The target is a polyketide cyclase from Eubacteriales.

Target sequence: MIVLEIDSVKEFMQHMFQGSMFDRFHLRSCEVTTFATFHIDGRCFDDWFDSDEKRTDETGLVTWNMMKTFVFSWIKGNKVPQKMLFDFCHYMPNGDVGSIQIRYEKEKLQFVTGYMQKEFSLDKKGQEAWDDNCLQFIKKHEIISTQL

Starting nanobody (VHH), numbered sequentially along the chain: EVQLVESGGRLVRTGGSLRLSCAASGSTISGYPVGWFRQAPGKEREVVALISSIGDSTWHADFVKGRFTISRDNAKNTVYLQMNSLKPEDTAVYYCAAGFFQSMFDYWGQGTQVTVSS

In silico complex, binder last:
Amino acid sequence: MIVLEIDSVKEFMQHMFQGSMFDRFHLRSCEVTTFATFHIDGRCFDDWFDSDEKRTDETGLVTWNMMKTFVFSWIKGNKVPQKMLFDFCHYMPNGDVGSIQIRYEKEKLQFVTGYMQKEFSLDKKGQEAWDDNCLQFIKKHEIISTQL
Amino acid sequence: EVQLVESGGRLVRTGGSLRLSCAASGSTISGYPVGWFRQAPGKEREVVALISSIGDSTWHADFVKGRFTISRDNAKNTVYLQMNSLKPEDTAVYYCAAGFFQSMFDYWGQGTQVTVSS
């Protein structure tokens, strides 16, 4: 697990909502507090879609690309939310799950990595690779951060 | 920016062997996981094999397990797919791809055609 404090909240939010940085990640949950608390549990109900629209995705989760315009409608404008939490994840072919949590509160934004092995193992290579790939991902988008 | 070029696709007989190469240029791929994908006519693209950035971990789809082996040579900036015991069902265009996260690839080659005759 690594924790990054993001230098520019505005720039990061542009990548997230107006760019495509997280579009292909699945969303396990989202919570945004403004005048109320809005919550998405990330579950995708495939029966909603017509047969010609069926997804090949077996996770049972929505992607950020599916949700970002809806979530953006909760926060766009001049007022800043009190709190935001986004739980992004990516399923690897071996069944392991890498995660990225975006945590915003009190004008601070954190990028927090996580990793879940499908089957328990003392081998940390998958976890270490996930953390390194997340660091490279941040650097590729030219996002300034401080590792805590 | 990394550019990927596949090579080695050709016509082979059933039971034959073939090695595909994916050469990278413009940037090194040593920091990227890489995958081989294939797409037969009228079918969706499917993942064949994946390899970690340093080559210490590989994954192969069940339909090729024991027959195909992915490998990499970071000094040559190249990834390989060794294909043995080829079947007509393996006929497809084969693509290599790279990105920050396995199976979530940003850079794709143009593909190389593999045809397996009976």

All structures and binding effects here are computed predictions that experiments have yet to test.

## Design 1: D106T

The D106T swap in CDR3 makes predicted binding much weaker than that of the starting design, which remains the parent. The binder's Asp106 forms a salt bridge with target Arg24, which neutral threonine cannot do. Loss of this charge pair is a plausible cause, although the variant yields no reliable bound structure to inspect.

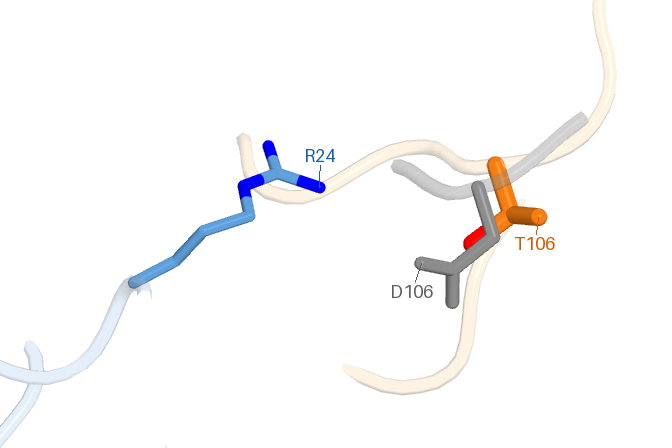
D106T is shown with the old side chain in gray, the new one in orange and target Arg24 in blue. Throughout, dashed lines are the polar contacts of just the one model drawn; only those that persist from model to model count as bonds in the text.

## Design 2: M104W

With M104W in CDR3, predicted binding is weaker. The parent's Met104 lies against target Arg24, Phe25 and His90, whereas the tryptophan variant cannot be placed with confidence. A slim, flexible methionine may fit among these side chains more easily than a rigid indole.

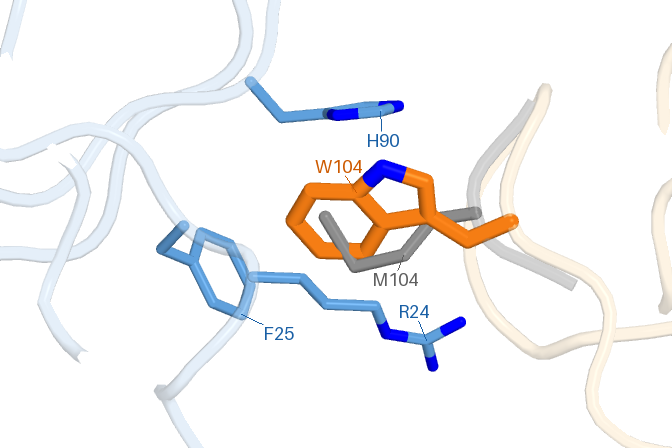
M104W is shown beside target Arg24, Phe25 and His90.

## Design 3: D56W + M104Q + D106N

Combining D56W + M104Q + D106N weakens predicted binding sharply. In the parent, Asp56 of CDR2 only grazes target Lys125, while Met104 and Asp106 both engage target Arg24. The CDR3 amides add polarity at 104 and remove the charge at 106, either of which could hurt, but no dependable pose is available to tell.

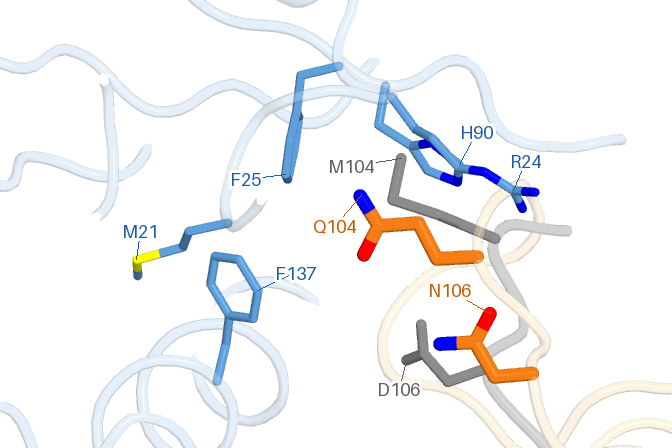
M104Q + D106N appear with target Met21, Arg24, Phe25, His90 and Phe137.

## Design 4: G31I + P33A + F105M

Predicted binding is stronger with G31I + P33A + F105M, and this design becomes the parent. In CDR1, Ile31 brushes target Asn133 and Gln136, where glycine brushed only Gln136, and Ala33 gives up proline's faint contact with Asn133. In CDR3, Met105 keeps phenylalanine's backbone hydrogen bond to target Arg24.

The clearer changes lie in CDR2, where Ser53 gains a hydrogen bond to target Asn133 and Ile54 settles against target Ala129 and Asp132. The benefit may therefore be indirect, and no single swap can be credited.

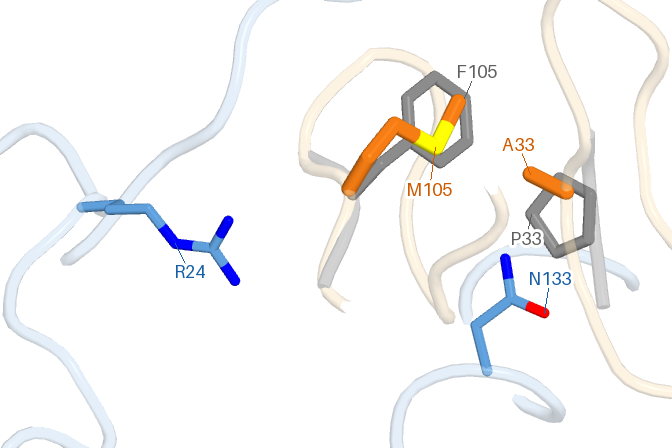
F105M + P33A are drawn with target Arg24 and Asn133.

## Design 5: M104D

M104D leaves predicted binding far weaker than in the new parent. No credible pose emerges. Aspartate might seem a natural partner for target Arg24, but it is short and charged, and probably cannot replace methionine's packing across target Arg24, Phe25 and His90.

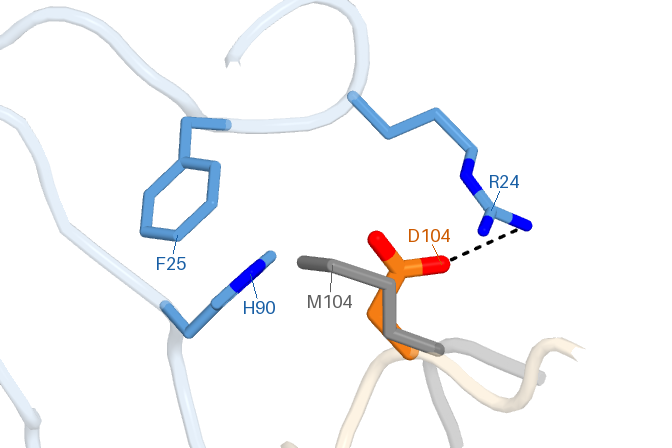
M104D is shown next to target Arg24, Phe25 and His90.

## Design 6: S53I

The CDR2 swap S53I gives much weaker predicted binding. Serine's hydrogen bond to target Asn133 becomes simple packing, suggesting that a branched hydrocarbon suits this polar helix surface poorly. Farther away, binder Trp59 gains contact with target Asn94, while binder Asp106 loses a salt bridge to target Lys140 that is present in this parent.

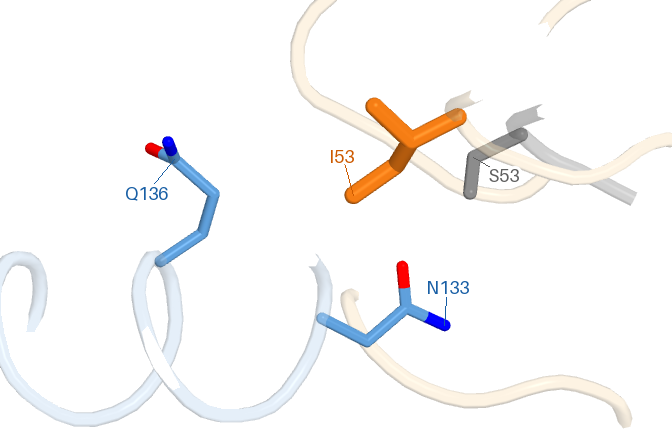
S53I appears alongside target Asn133 and Gln136.

## Design 7: S57W + Q102Y

S57W + Q102Y makes predicted binding much stronger, and both swaps are carried forward. In CDR2, Ser57 has no lasting contact, whereas tryptophan reaches target Met92, Lys125 and Gly126. In CDR3, Tyr102 rests on target Met92 in place of glutamine's backbone hydrogen bond to target His90. Added aromatic packing around Met92 probably helps, though the two swaps are not separated here.

Binder Ile31 now packs against target Gln136, and binder Ser53 moves its hydrogen bond from target Asn133 to Asp132. Meanwhile, binder Ile54 loses its helix contacts, and binder Asp56 approaches the like-charged target Glu128.

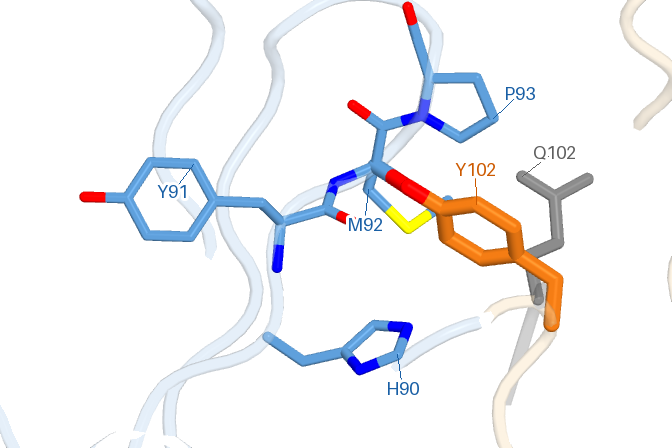
Q102Y is shown with target His90, Tyr91, Met92 and Pro93.

## Design 8: A33P

A33P restores the starting residue and strengthens predicted binding, giving the next parent. Binder Ala33 only skims target Asn133, while the proline ring packs against it and may also stiffen CDR1. This isolated swap shows that one member of a favorable combination, such as design 4, need not be the preferred residue in a later background.

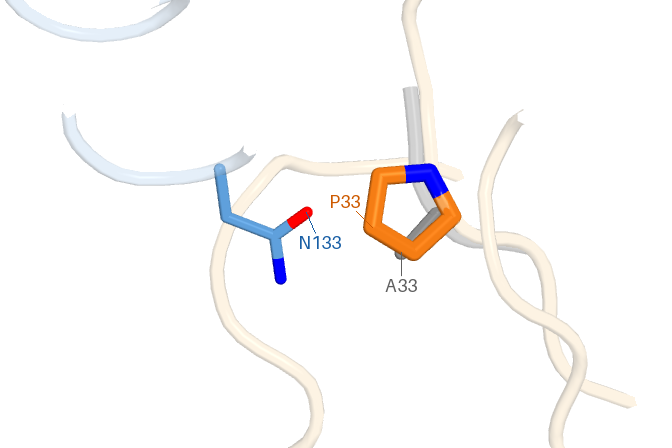
A33P is drawn beside target Asn133.

## Design 9: L50V + S53W + M104L

Predicted binding becomes far weaker with L50V + S53W + M104L. In CDR2, Val50 preserves leucine's contact with target Pro93, but Trp53 trades serine's hydrogen bond to target Asp132 for packing on Asp132 and Gln136. Binder Leu104 still meets target Arg24 and His90, yet loses Phe25 and the backbone hydrogen bond to Arg24. These losses apparently outweigh the extra packing gained by binder Trp57 and Tyr102.

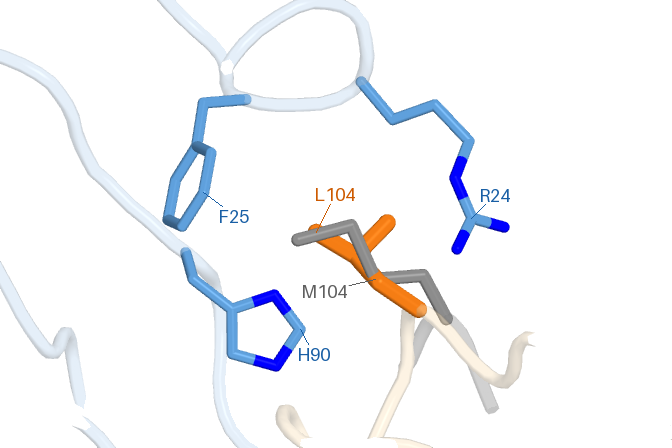
M104L appears with target Arg24, Phe25 and His90.

## Design 10: F100L + F101Y + D106P

The CDR3 swaps F100L + F101Y + D106P greatly weaken predicted binding. The parent's Phe100 lies on target Gln136, Phe137 and Lys140, and its Phe101 sits among target Phe25, His90, Trp130 and Phe137. The swaps remove one ring, add a hydroxyl to the other and replace the acidic partner of target Arg24 with backbone-restricting proline. Any of these could contribute, and the variant's placement is too uncertain to say more.

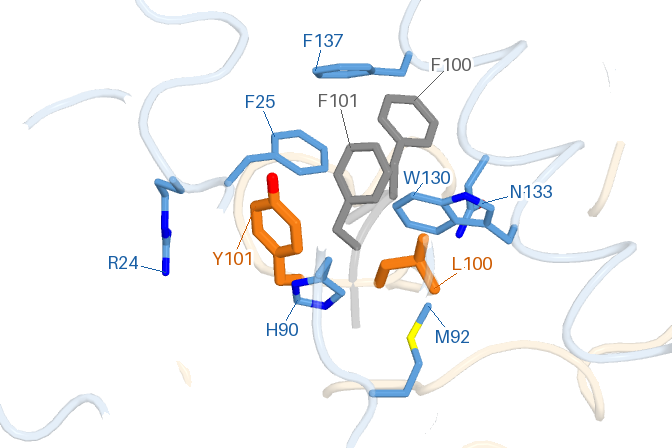
F101Y + F100L are shown among target residues including Phe25, His90, Trp130 and Phe137.

## Design 11: D56N + W59K + M104Y

For D56N + W59K + M104Y, predicted binding is much weaker. Binder Asn56 removes the like charge near target Glu128 but loosens the contact with target Lys125. Binder Lys59 keeps tryptophan's contact with target Asn94 and loses Pro93. Of methionine's interactions, binder Tyr104 retains only the packing on target Arg24. Any relief of repulsion seems too small to offset the lost contacts.

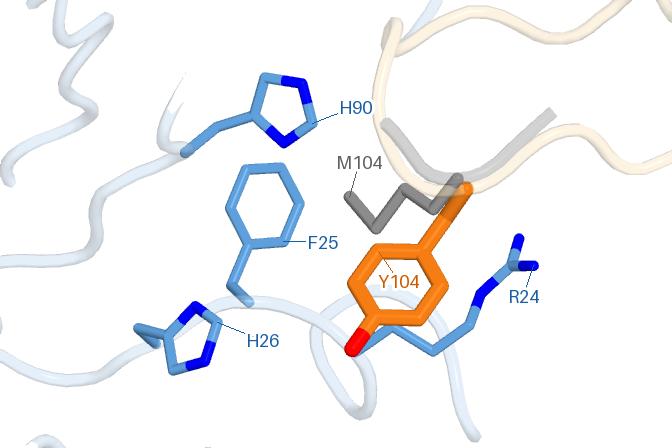
M104Y is drawn with target Arg24, Phe25, His26 and His90.

## Design 12: S103I + D106K + Y107M

S103I + D106K + Y107M, all in CDR3, gives weaker predicted binding. The parent's Ser103 hydrogen-bonds to target His90 through its own backbone and also bonds to the backbone of target Tyr91, whereas isoleucine merely leans on His90. Binder Lys106 forfeits the salt bridge to target Arg24, and binder Met107 loses tyrosine's marginal contact with target Lys140. The missing polar interactions are the likeliest cost.

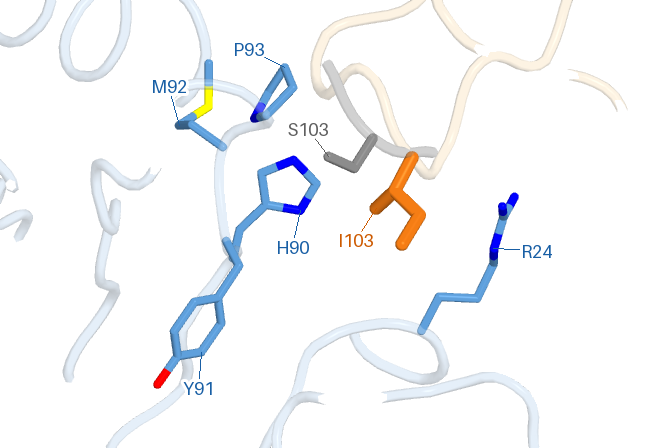
S103I is shown near target Arg24, His90, Tyr91, Met92 and Pro93.

## Design 13: Y32V + F101Y + Y102H

With Y32V + F101Y + Y102H, predicted binding is far weaker. Position 32 in CDR1 is peripheral both before and after. Binder Tyr101 leaves target Phe25, Trp130 and Phe137 to lie against His90, Met92 and Asn133, perhaps because its hydroxyl fits the aromatic cluster poorly. Binder His102 only grazes target His90, losing tyrosine's hydrogen bonds to His90 and Asn133 and its packing on Met92. The binder's Phe100 also separates from target Gln136 and Lys140.

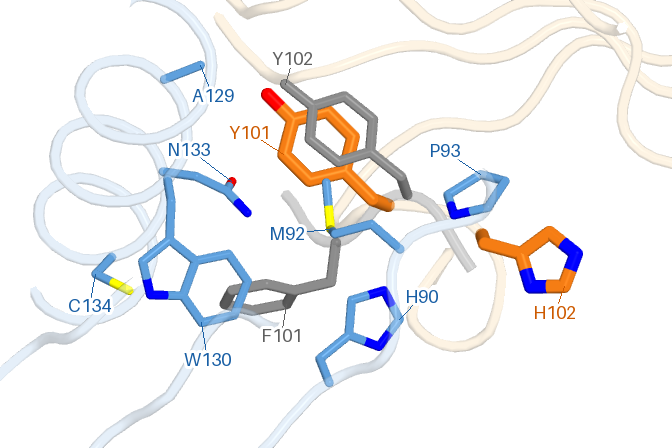
F101Y + Y102H appear with target residues including His90, Met92, Trp130 and Asn133.

## Design 14: D56G + W57S + M104Q

Much weaker predicted binding follows from D56G + W57S + M104Q. Binder Gly56 loses contact with target Lys125, and binder Ser57 meets only target Ala129 in place of Met92, Lys125 and Gly126. Binder Gln104 holds target Arg24 but releases Phe25 and His90. The pose also shifts, and binder Phe100 loses much of its contact with the target helix, so the cost probably extends beyond the swapped positions.

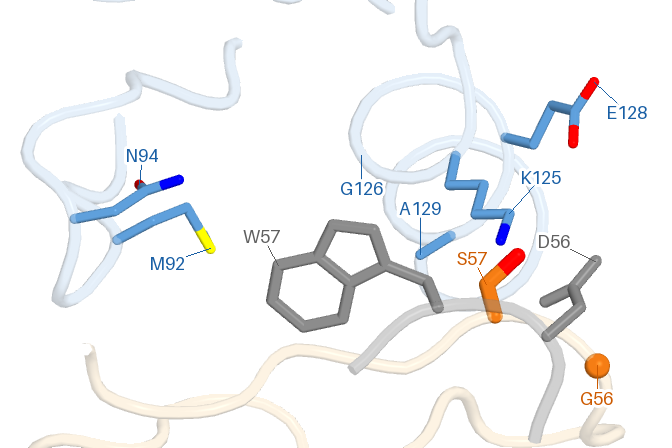
W57S + D56G are shown with target residues including Met92, Lys125, Gly126, Glu128 and Ala129.

## Design 15: L50Y + F100D + Y102E

L50Y + F100D + Y102E leaves predicted binding about unchanged, and the parent is retained. Binder Tyr50 rests on target Pro93 as leucine does. Binder Asp100 gives up target Asn133 and Gln136, but keeps Phe137 and forms a salt bridge with Lys140. Binder Glu102 reproduces tyrosine's interactions with target His90, Met92 and Asn133. The charge pair and new CDR1 contacts with target Lys140 may balance the losses, which include binder Pro33's packing on target Asn133.

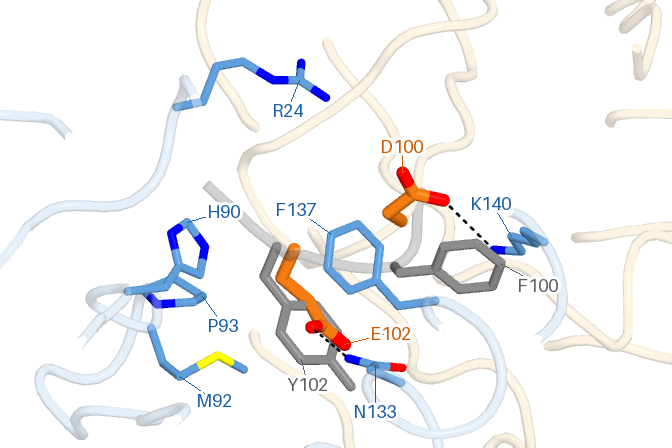
Y102E + F100D are drawn with target residues including His90, Met92, Asn133, Phe137 and Lys140.

## Design 16: W57Y + F100S + Y107W

Predicted binding weakens greatly with W57Y + F100S + Y107W. The binder's smaller Tyr57 keeps target Lys125 but misses Met92 and Gly126. Binder Ser100 retains target Asn133 and Phe137 while losing Gln136 and Lys140, with no charge to compensate, and binder Trp107 makes no persistent contact. Backbone hydrogen bonds from binder residues 102 to 104 also disappear, suggesting a less securely seated CDR3.

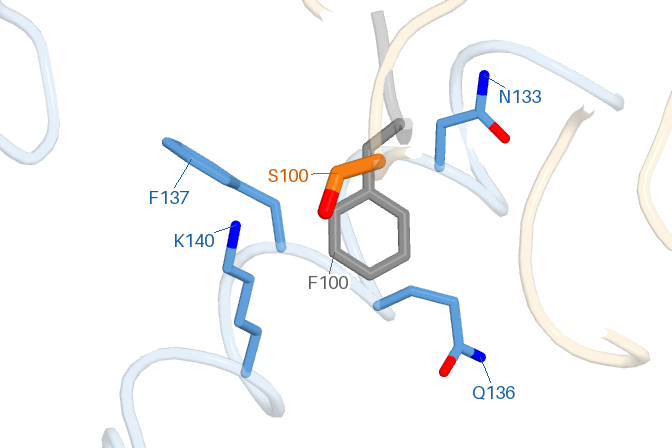
F100S is shown beside target Asn133, Gln136, Phe137 and Lys140.

## Design 17: F101Y + Y102F

F101Y + Y102F results in weaker predicted binding. As in design 13, binder Tyr101 leaves target Phe25, Trp130 and Phe137 and lies on His90 and Met92. Binder Phe102 moves from target Met92 to Pro93 and loses the hydrogen bonds to His90 and Asn133. Binder Asp106 gains a salt bridge to target Lys140, apparently without making up the difference. Which ring carries the hydroxyl seems to matter.

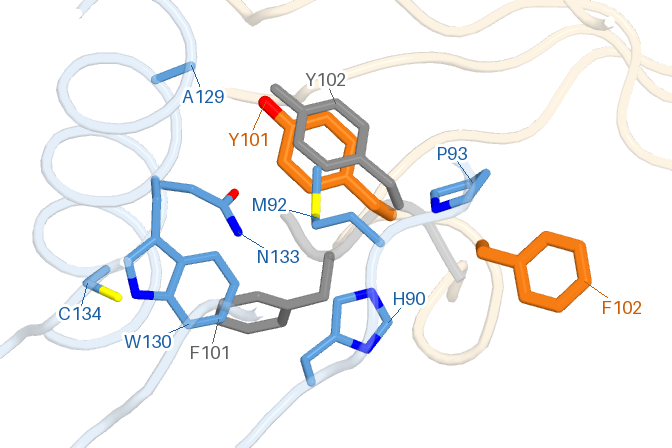
F101Y + Y102F appear with target residues including His90, Met92, Pro93, Trp130 and Asn133.

## Overall comparison

Design 8 ranks highest, with much stronger predicted binding than the start, from which it differs by G31I + S57W + Q102Y + F105M.

Its sequence is: EVQLVESGGRLVRTGGSLRLSCAASGSTISIYPVGWFRQAPGKEREVVALISSIGDWTWHADFVKGRFTISRDNAKNTVYLQMNSLKPEDTAVYYCAAGFFYSMMDYWGQGTQVTVSS

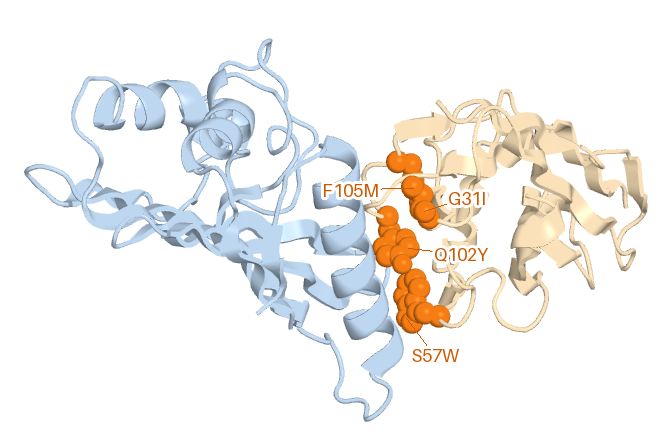
The whole final complex shows the target in pale blue, the binder in pale orange and the side chains that differ from the start as orange spheres.

The predictions favor an interface built around CDR3. Binder Phe101 suits the target's aromatic cluster of Phe25, His90, Trp130 and Phe137. Flexible Met104 spans target Arg24, Phe25 and His90, and acidic Asp106 pairs with target Arg24. Binder position 102 appears to need both packing on target Met92 and hydrogen bonding to target Asn133, which tyrosine and glutamate each supply. Binder position 100 can meet target Lys140 with phenylalanine or, in one combination, aspartate.

Around this core, the predictions favor a large aromatic at binder position 57, proline at 33, and small hydrogen-bonding serines at 53 and 103. Hydrophobic side chains at binder positions 50 and 59 cover target Pro93.

Single swaps argue against tryptophan or aspartate at binder position 104, isoleucine at 53 and threonine at 106. With less certainty, because the evidence comes from combined swaps, the predictions also favor avoiding a hydroxyl on the ring at 101, a smaller residue at 57 and a small neutral residue at 100.